# Editing a minibinder against a Bacteroidales phosphopantetheinyl transferase domain

The target was a 4'-phosphopantetheinyl transferase domain-containing protein from Bacteroidales.

Target sequence: MIEIYETPIDTGDGMSRRESERYAAISLIAKALGNRARLDHDEEGRPLVKGCDFEGMISISHCADRCLLAVTREKDVSIGIDTETWREQLLRVAPRFMTPAEVAAYDSPALLLLAWTTKEAVYKAARTPGLALQEILLPLPAPDGKEFTVTARDIVFKATSVALSPLRAVTLAERR

Starting binder sequence: MSEEEFDKKVEYLYEALKKDDPEFREVMKKLAEKNGINYEGDKKEVARKVLRAIINYEEDNEDSKIIKIYLYR

Computed backbone of the complex, before any changes:
């Protein structure tokens, strides 16, 4: 079971953008895992939970106005979550992170957001140093369902489009 | 991250800055400004300082996500 938590990022209390993002993430950790749970990071910068008996895995992502947390307690499951709001830069950089076939197939704002958030979520779930986004292979043609398979260096991931519109995407990836 | 792996990533960013890619330049300039780094200085040092600022215990943000495109080609 993979649980997803979400909270707005509020910058109105005199905090910097970075401080607001961290406060939101800490708030989600407490909501999901209790007030003793502390957000920490490993040597690679990946989020960890300390201060309680949690033995699962988490993944965190922020976009302009929201923070998301994915949590699993299942043994031997790796997860990644990514959220992004639309920005035209994605059009300009698409050829650098997508194959030509992927660019052709994911040819709308919603599909490009799906492609981007899927590659980012799989990158996080893969935990493979040096994995390039072009090595994370999207289905061709673009999927017509919310669940689909993604492959990176012969490892198979399940991707779930949690939210998708021309303006925003949330994608969850898991490796079992 | 090992010192060798960090130095390789610095070289990749520096090479991308030398190629004068407008999209990469925009991202590096924004990240430098956000972190108090003088973008107009030596470009290899800009790359080093920006990389150090974005890999130290941080979750992804919108500009730092773009850097992956240039680090892992």
């Amino acid at each position: 079971m993979i649980e997803i938590y979400e909270t707005p990022i509020d910058t109105g209390d005199g905090m910097s953008r970075r401080e607001s993002e961290r406060y939101a993430a800490i708030s989600l950790i407490a909501k999901a895992l209790g007030n003793r749970a502390r957000l920490d990071h490993d040597e690679e910068g990946r989020p960890l939970v300390k201060g309680c008996d949690f033995e699962g895995m988490i993944s965190i992502s922020h976009c302009a106005d929201r923070c998301l947390l994915a949590v699993t307690r299942e043994k031997d499951v790796s997860i990644g979550i990514d959220t992004e709001t639309w920005r035209e830069q994605l059009l300009r950089v698409a050829p650098r992170f997508m194959t030509p076939a992927e660019v052709a197939a994911y040819d709308s704002p919603a599909l490009l957001l799906l492609a981007w958030t899927t590659k980012e979520a799989v990158y996080k779930a893969a935990r493979t140093p040096g994995l390039a986004l072009q090595e994370i292979l999207l289905p061709l043609p673009a999927p017509d369902g919310k669940e689909f398979t993604v492959t990176a260096r012969d490892i198979v991931f399940k991707a779930t489009s949690v939210a998708l519109s021309p303006l925003r995407a949330v994608t969850l990836a898991e490796r079992r | 991250m090992s010192e060798e792996e960090f130095d390789k990533k610095v070289e990749y960013l520096y090479e991308a800055l030398k190629k004068d890619d407008p999209e990469f330049r925009e991202v590096m300039k924004k990240l430098a400004e956000k972190n108090g780094i003088n973008y107009e200085g030596d470009k290899k040092e800009v790359a080093r300082k920006v990389l150090r600022a974005i890999i130290n215990y941080e979750e992804d943000n919108e500009d730092s996500k773009i850097i992956k495109i240039y680090l892992y080609r």

Every structure and binding effect described here was predicted by computation, not measured.

## Helix 4 of the binder

The first design carried Y70F, and the predicted verdict was an impaired binder. The binder's Tyr70, in helix 4, had lain against the target's Arg96 and hydrogen bonded to it. Phenylalanine keeps the ring but lacks the hydroxyl, which may have mattered, although the variant could not be placed reliably enough to tell.

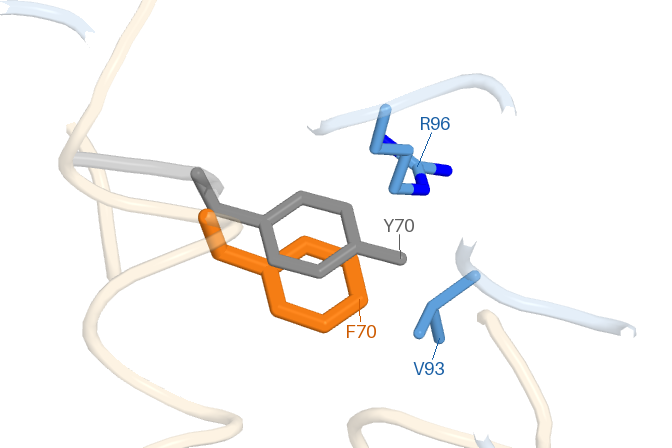
Y70F beside the target's Val93 and Arg96, with the old side chain gray, the new one orange and target residues blue. These views use one predicted model apiece and draw its polar contacts as dashes; a bond that most other predictions lack is treated as absent in the text.

Predicted binding after K68W was on par with that of the working design, and the edit was not kept. The binder's Lys68 had formed a salt bridge with the target's Glu120 and rested against its Tyr123. Tryptophan found no stable partner, and the contacts did not explain why that cost so little.

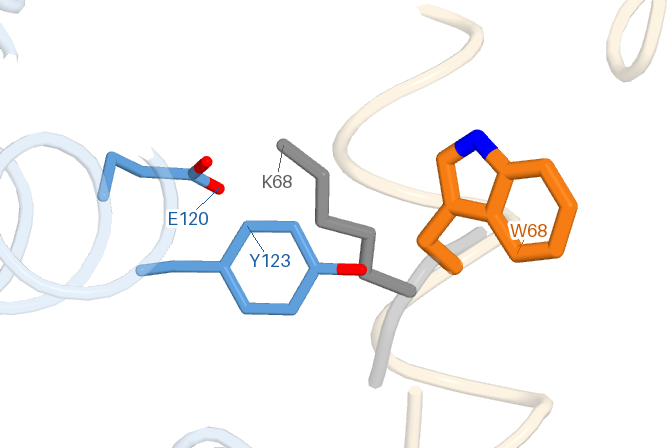
K68W with the target's Glu120 and Tyr123.

With K65I, recognition of the target was predicted to deteriorate sharply. The binder's Lys65 had made salt bridges to the target's Asp82 and Glu84, hydrogen bonded to the backbone of Thr83, and lain along Trp116 and Glu120. The variant had no dependable binding position, probably because a hydrocarbon side chain cannot satisfy this cluster of acids.

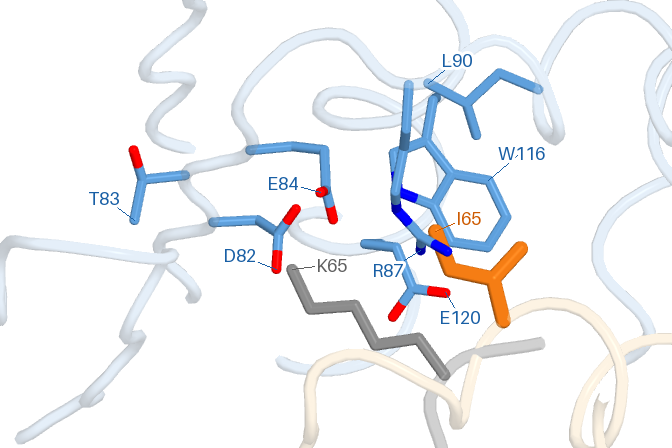
K65I, overlaid on the earlier pose, with the target's Asp82, Thr83, Glu84, Trp116 and Glu120.

For D63I, the computed verdict was a severely impaired binder. The binder's Asp63 had only grazed the target's Arg87, yet with isoleucine the arrangement of the complex became uncertain. So slight a contact did not account for the loss. Aspartate often stabilizes the start of a helix, and it may have done so for helix 4.

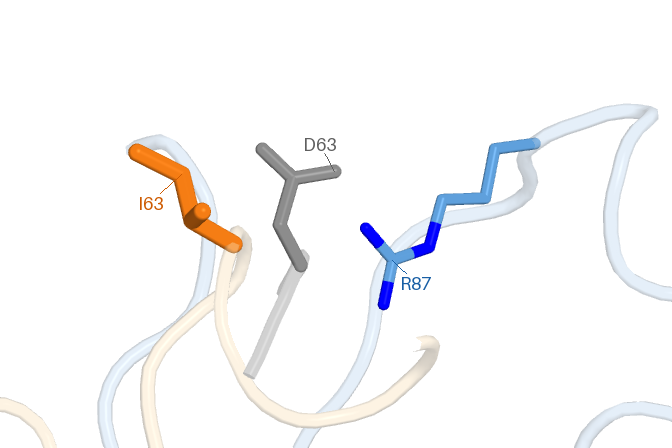
D63I near the target's Arg87.

Binding after K68R was predicted to be far better than that of the working design. Arginine preserved the salt bridge to the target's Glu120 and the contact with Tyr123, and added packing against Glu120 and Leu133. Its longer reach and flat, charged tip probably suited a site offering both an acid and nonpolar surface. Although the binder's Tyr72 lost touch with the target's Tyr123 and Leu131, this became the working design.

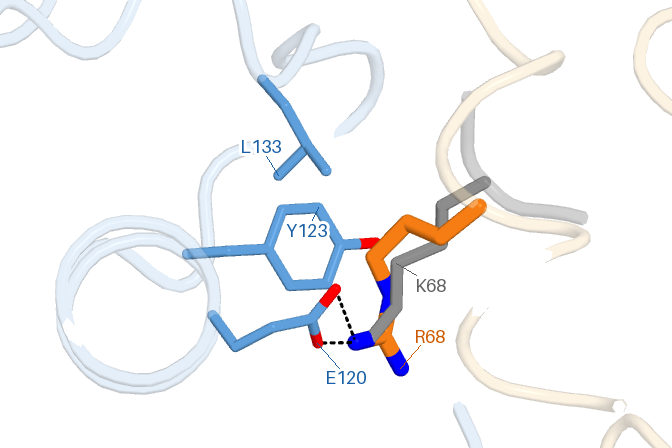
K68R among the target's Glu120, Tyr123 and Leu133.

## The hydrophobic patch and the acids beside it

Once I69L was made, predicted recognition deteriorated. The binder's Ile69, in helix 4, had sat against the target's Val93, Arg96, Phe97 and Trp116, a largely hydrophobic patch. Leucine kept these partners and also reached Leu133, while the binder's Arg68 stopped packing against the target's Glu120. The shape of the side chain seemed to matter more than an added contact.

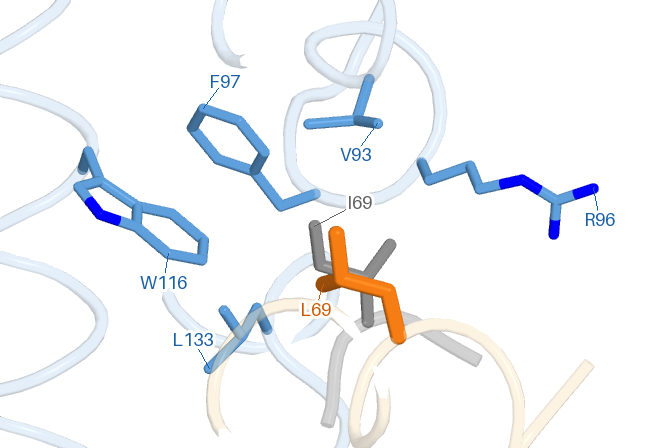
I69L with the target's Val93, Arg96, Phe97, Trp116 and Leu133.

The R68S design was judged a much poorer binder in the prediction. Serine still hydrogen bonded to the target's Glu120, but gave up the salt bridge and the packing on Glu120, Tyr123 and Leu133. A small, neutral side chain apparently could not replace arginine's combination of charge and reach.

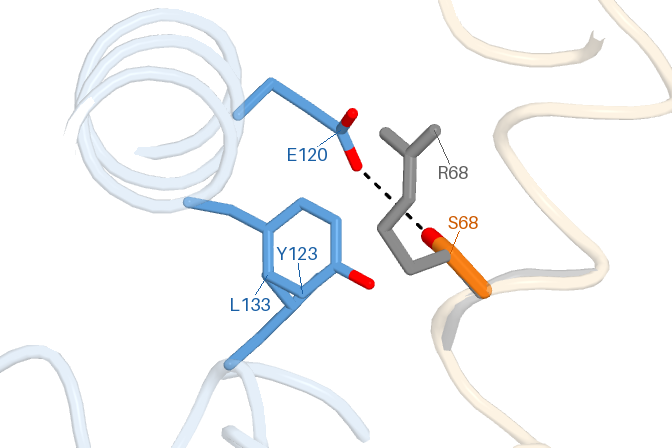
R68S with the target's Glu120, Tyr123 and Leu133.

Modelled binding after K65N fell far below that of the working design, and no trustworthy complex emerged. Asparagine is polar, but it is too short to match lysine's reach and has no charge to offer the target's Asp82 and Glu84. Together with K65I, this suggested that the position needed a long, positive side chain.

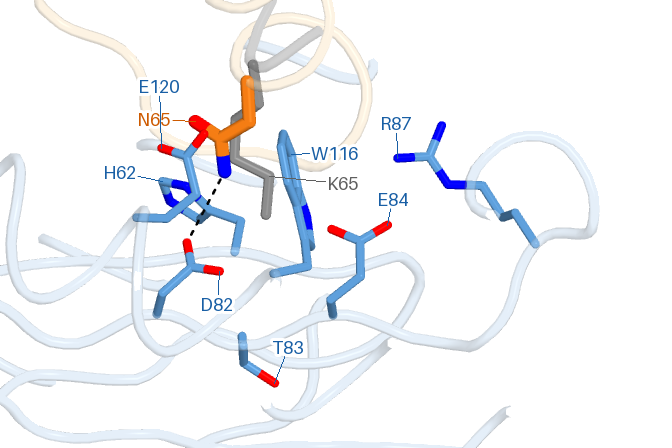
K65N with the target's Asp82, Thr83, Glu84, Trp116 and Glu120.

With I69M, recognition was expected to deteriorate greatly. Methionine retained the target's Val93 and Trp116 but lost Arg96 and Phe97, and the binder's Glu23, Glu59 and Ile66 each shed some packing. Since leucine had also fallen short, the patch probably favored isoleucine's compact shape, branched close to the backbone, over hydrophobicity alone.

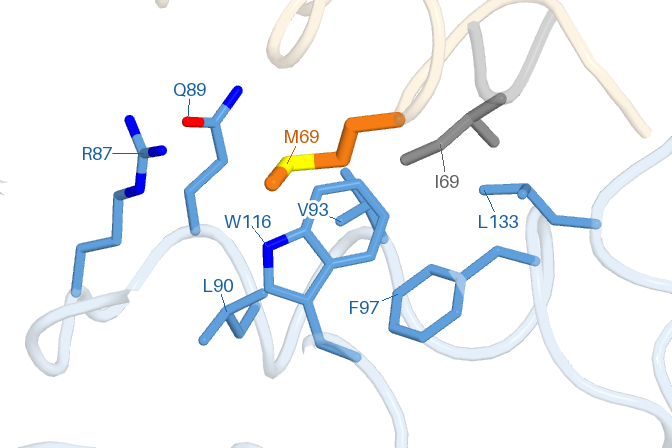
I69M with the target's Val93, Phe97, Trp116 and Leu133.

## The loop before helix 4 and the target's arginines

The predicted verdict on N56G was an equivalent binder, so the working design stood. The binder's Asn56, in the loop before helix 4, had merely brushed the target's His41, Glu43 and Gly45, and glycine stayed just within reach of His41 and Gly45. Contacts elsewhere were both gained and lost, and the side chain appeared to contribute little.

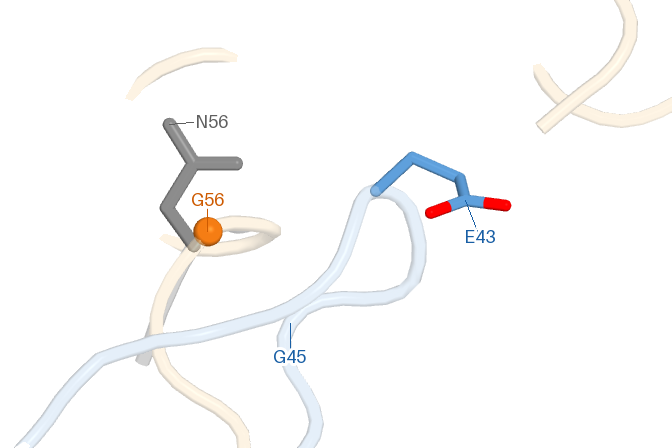
N56G near the target's Glu43 and Gly45.

Binding after Y70S was predicted to be far worse than that of the working design. In that design the binder's Tyr70 packed against the target's Arg96, though without the earlier hydrogen bond. The serine variant could not be positioned with confidence. A hydroxyl on a short side chain was apparently no substitute for one carried on a ring.

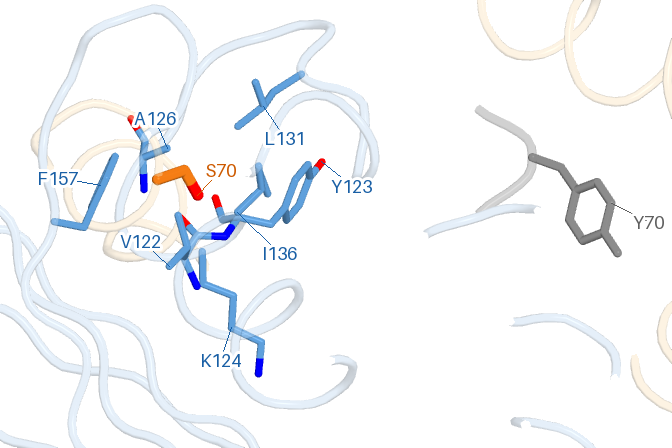
Y70S, overlaid on the earlier pose, with the target's Val122, Tyr123, Lys124 and Leu131.

When E23Q was made, computed recognition deteriorated steeply. The binder's Glu23, in helix 2, had formed a salt bridge with the target's Arg92, hydrogen bonded to Gln89, and packed on Arg92 and Val93. Glutamine kept only the packing on Arg92, and the binder's Glu59 lost its hydrogen bond to the target's His41. Because the two side chains are nearly the same size, the missing charge was the likely cause.

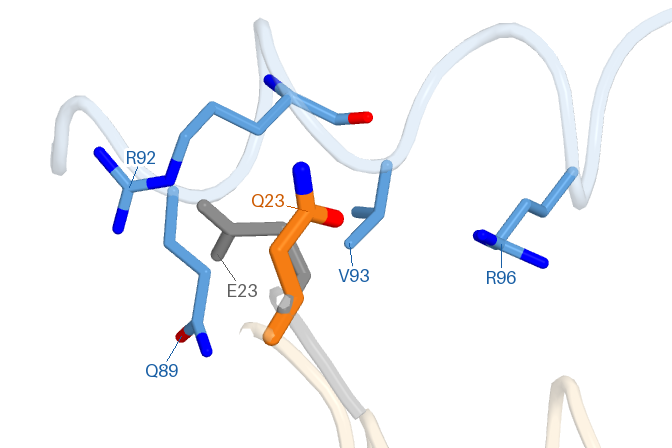
E23Q with the target's Gln89, Arg92, Val93 and Arg96.

For Y57N, the prediction was an improved binder. The binder's Tyr57, in the loop before helix 4, had simply rested on the target's His41. Asparagine held that contact and added a hydrogen bond, suggesting that a small amide suited the histidine better than a bulky ring. Other contacts shifted too: the binder's Glu58 reached the target's Lys124 and its Tyr70 regained the hydrogen bond to Arg96, while its Glu23 lost the one to Gln89 and its Arg68 packed less extensively. The edit joined K68R in the working design.

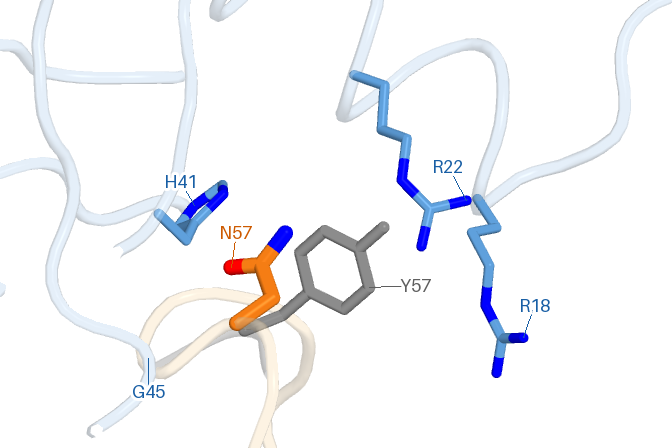
Y57N with the target's Arg18, Arg22, His41 and Gly45.

## The flanks of the interface

Predicted binding after Y72N was worse than that of the working design. The binder's Tyr72, just past helix 4, had covered the target's loop residues Gly130 and Ala132. Asparagine touched both, and also packed on Leu131 and hydrogen bonded to its backbone. However, the binder's Asn57 and Glu58 lost contacts with the target's His41, Gly45 and Lys124. Those losses, or the loss of the broad ring, may have outweighed the new bond.

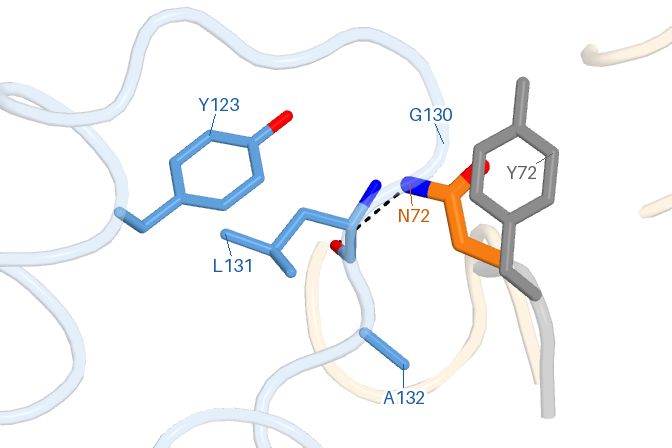
Y72N with the target's Tyr123, Gly130, Leu131 and Ala132.

With E23Q made in the working design that now contained Asn57, recognition was again predicted to deteriorate sharply. This time glutamine kept the packing on the target's Arg92 and Val93, and a hydrogen bond to Arg92 replaced the salt bridge. With everything else unchanged, this was clearer evidence that the negative charge itself mattered.

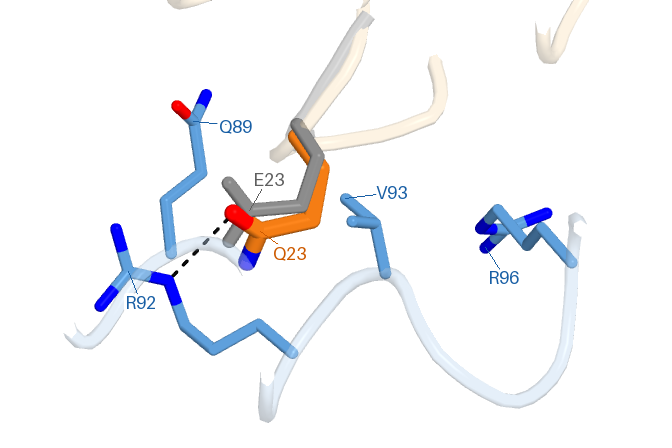
E23Q in the Asn57 design, with the target's Gln89, Arg92, Val93 and Arg96.

The computed verdict on N61L was a greatly impaired binder. The binder's Asn61, immediately before helix 4, had made only glancing contact with the target's His62, and leucine made equally faint contact with Glu21. Nearby, the binder's Asn57 stopped packing on the target's His41, and its Glu58 lost a backbone hydrogen bond to Gly45. Asparagine may therefore have served mainly to shape the loop.

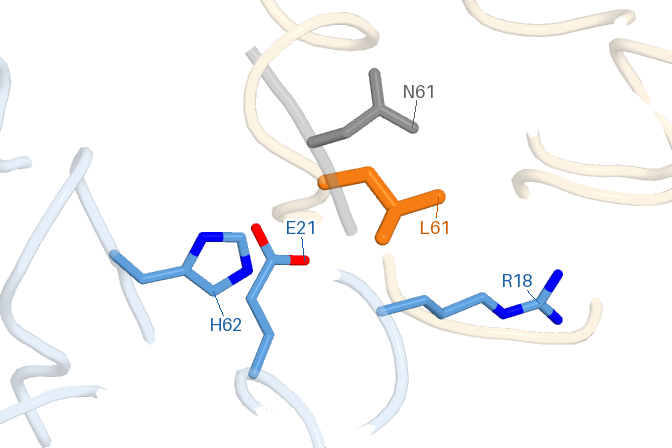
N61L near the target's Arg18, Glu21 and His62.

Binding after Y70D was predicted to be far weaker than that of the working design. The binder's Tyr70 had both packed on and hydrogen bonded to the target's Arg96. Aspartate could in principle pair with an arginine, but the variant settled into no reliable pose. Taken with the phenylalanine and serine designs, this implied that the site wanted ring and hydroxyl together.

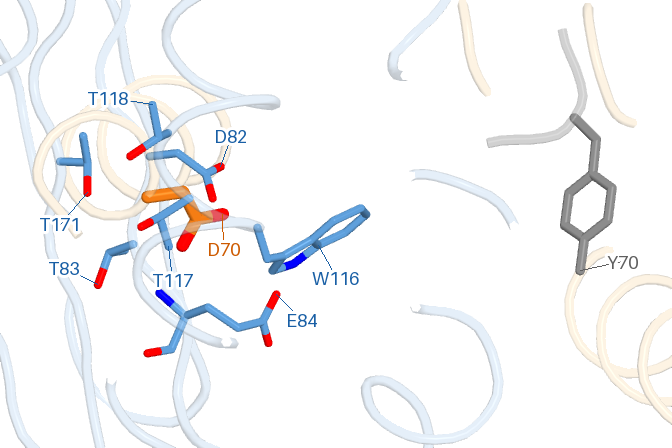
Y70D, overlaid on the earlier pose, with the target's Asp82, Thr83, Glu84 and Trp116.

## The interface as a whole

The best design carried K68R and Y57N. It was predicted to bind far better than the starting design, and its interface was modelled with confidence.

Final binder sequence: MSEEEFDKKVEYLYEALKKDDPEFREVMKKLAEKNGINYEGDKKEVARKVLRAIINNEEDNEDSKIIRIYLYR

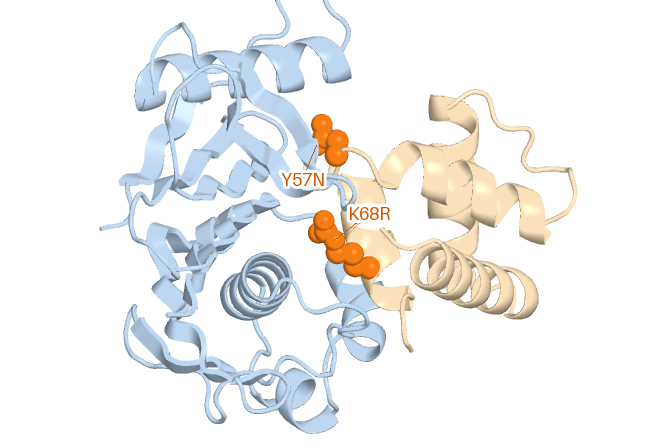
The whole final complex, with the target pale blue, the binder pale orange and the side chains that differ from the start as orange spheres.

The predictions favored a binder anchored through helix 4. Position 65 called for lysine's long, positive side chain against the target's Asp82 and Glu84, and position 68 did best with arginine against its Glu120 and Tyr123. Isoleucine at 69 best fitted the target's patch of Val93, Phe97 and Trp116, while tyrosine at 70 suited its Arg96. Outside that helix, the models preferred a negative charge at binder position 23 facing the target's Arg92, a small hydrogen-bonding amide at 57 beside its His41, and tyrosine at 72 over its Gly130 and Ala132. Binder position 56 tolerated glycine.

The predictions argued against neutralizing the binder's Lys65 or Glu23, shrinking its Arg68, and replacing its Ile69 or Tyr70 even with close relatives. They also disfavored hydrophobic replacements for the binder's Asn61 and Asp63, which mattered despite making almost no contact with the target.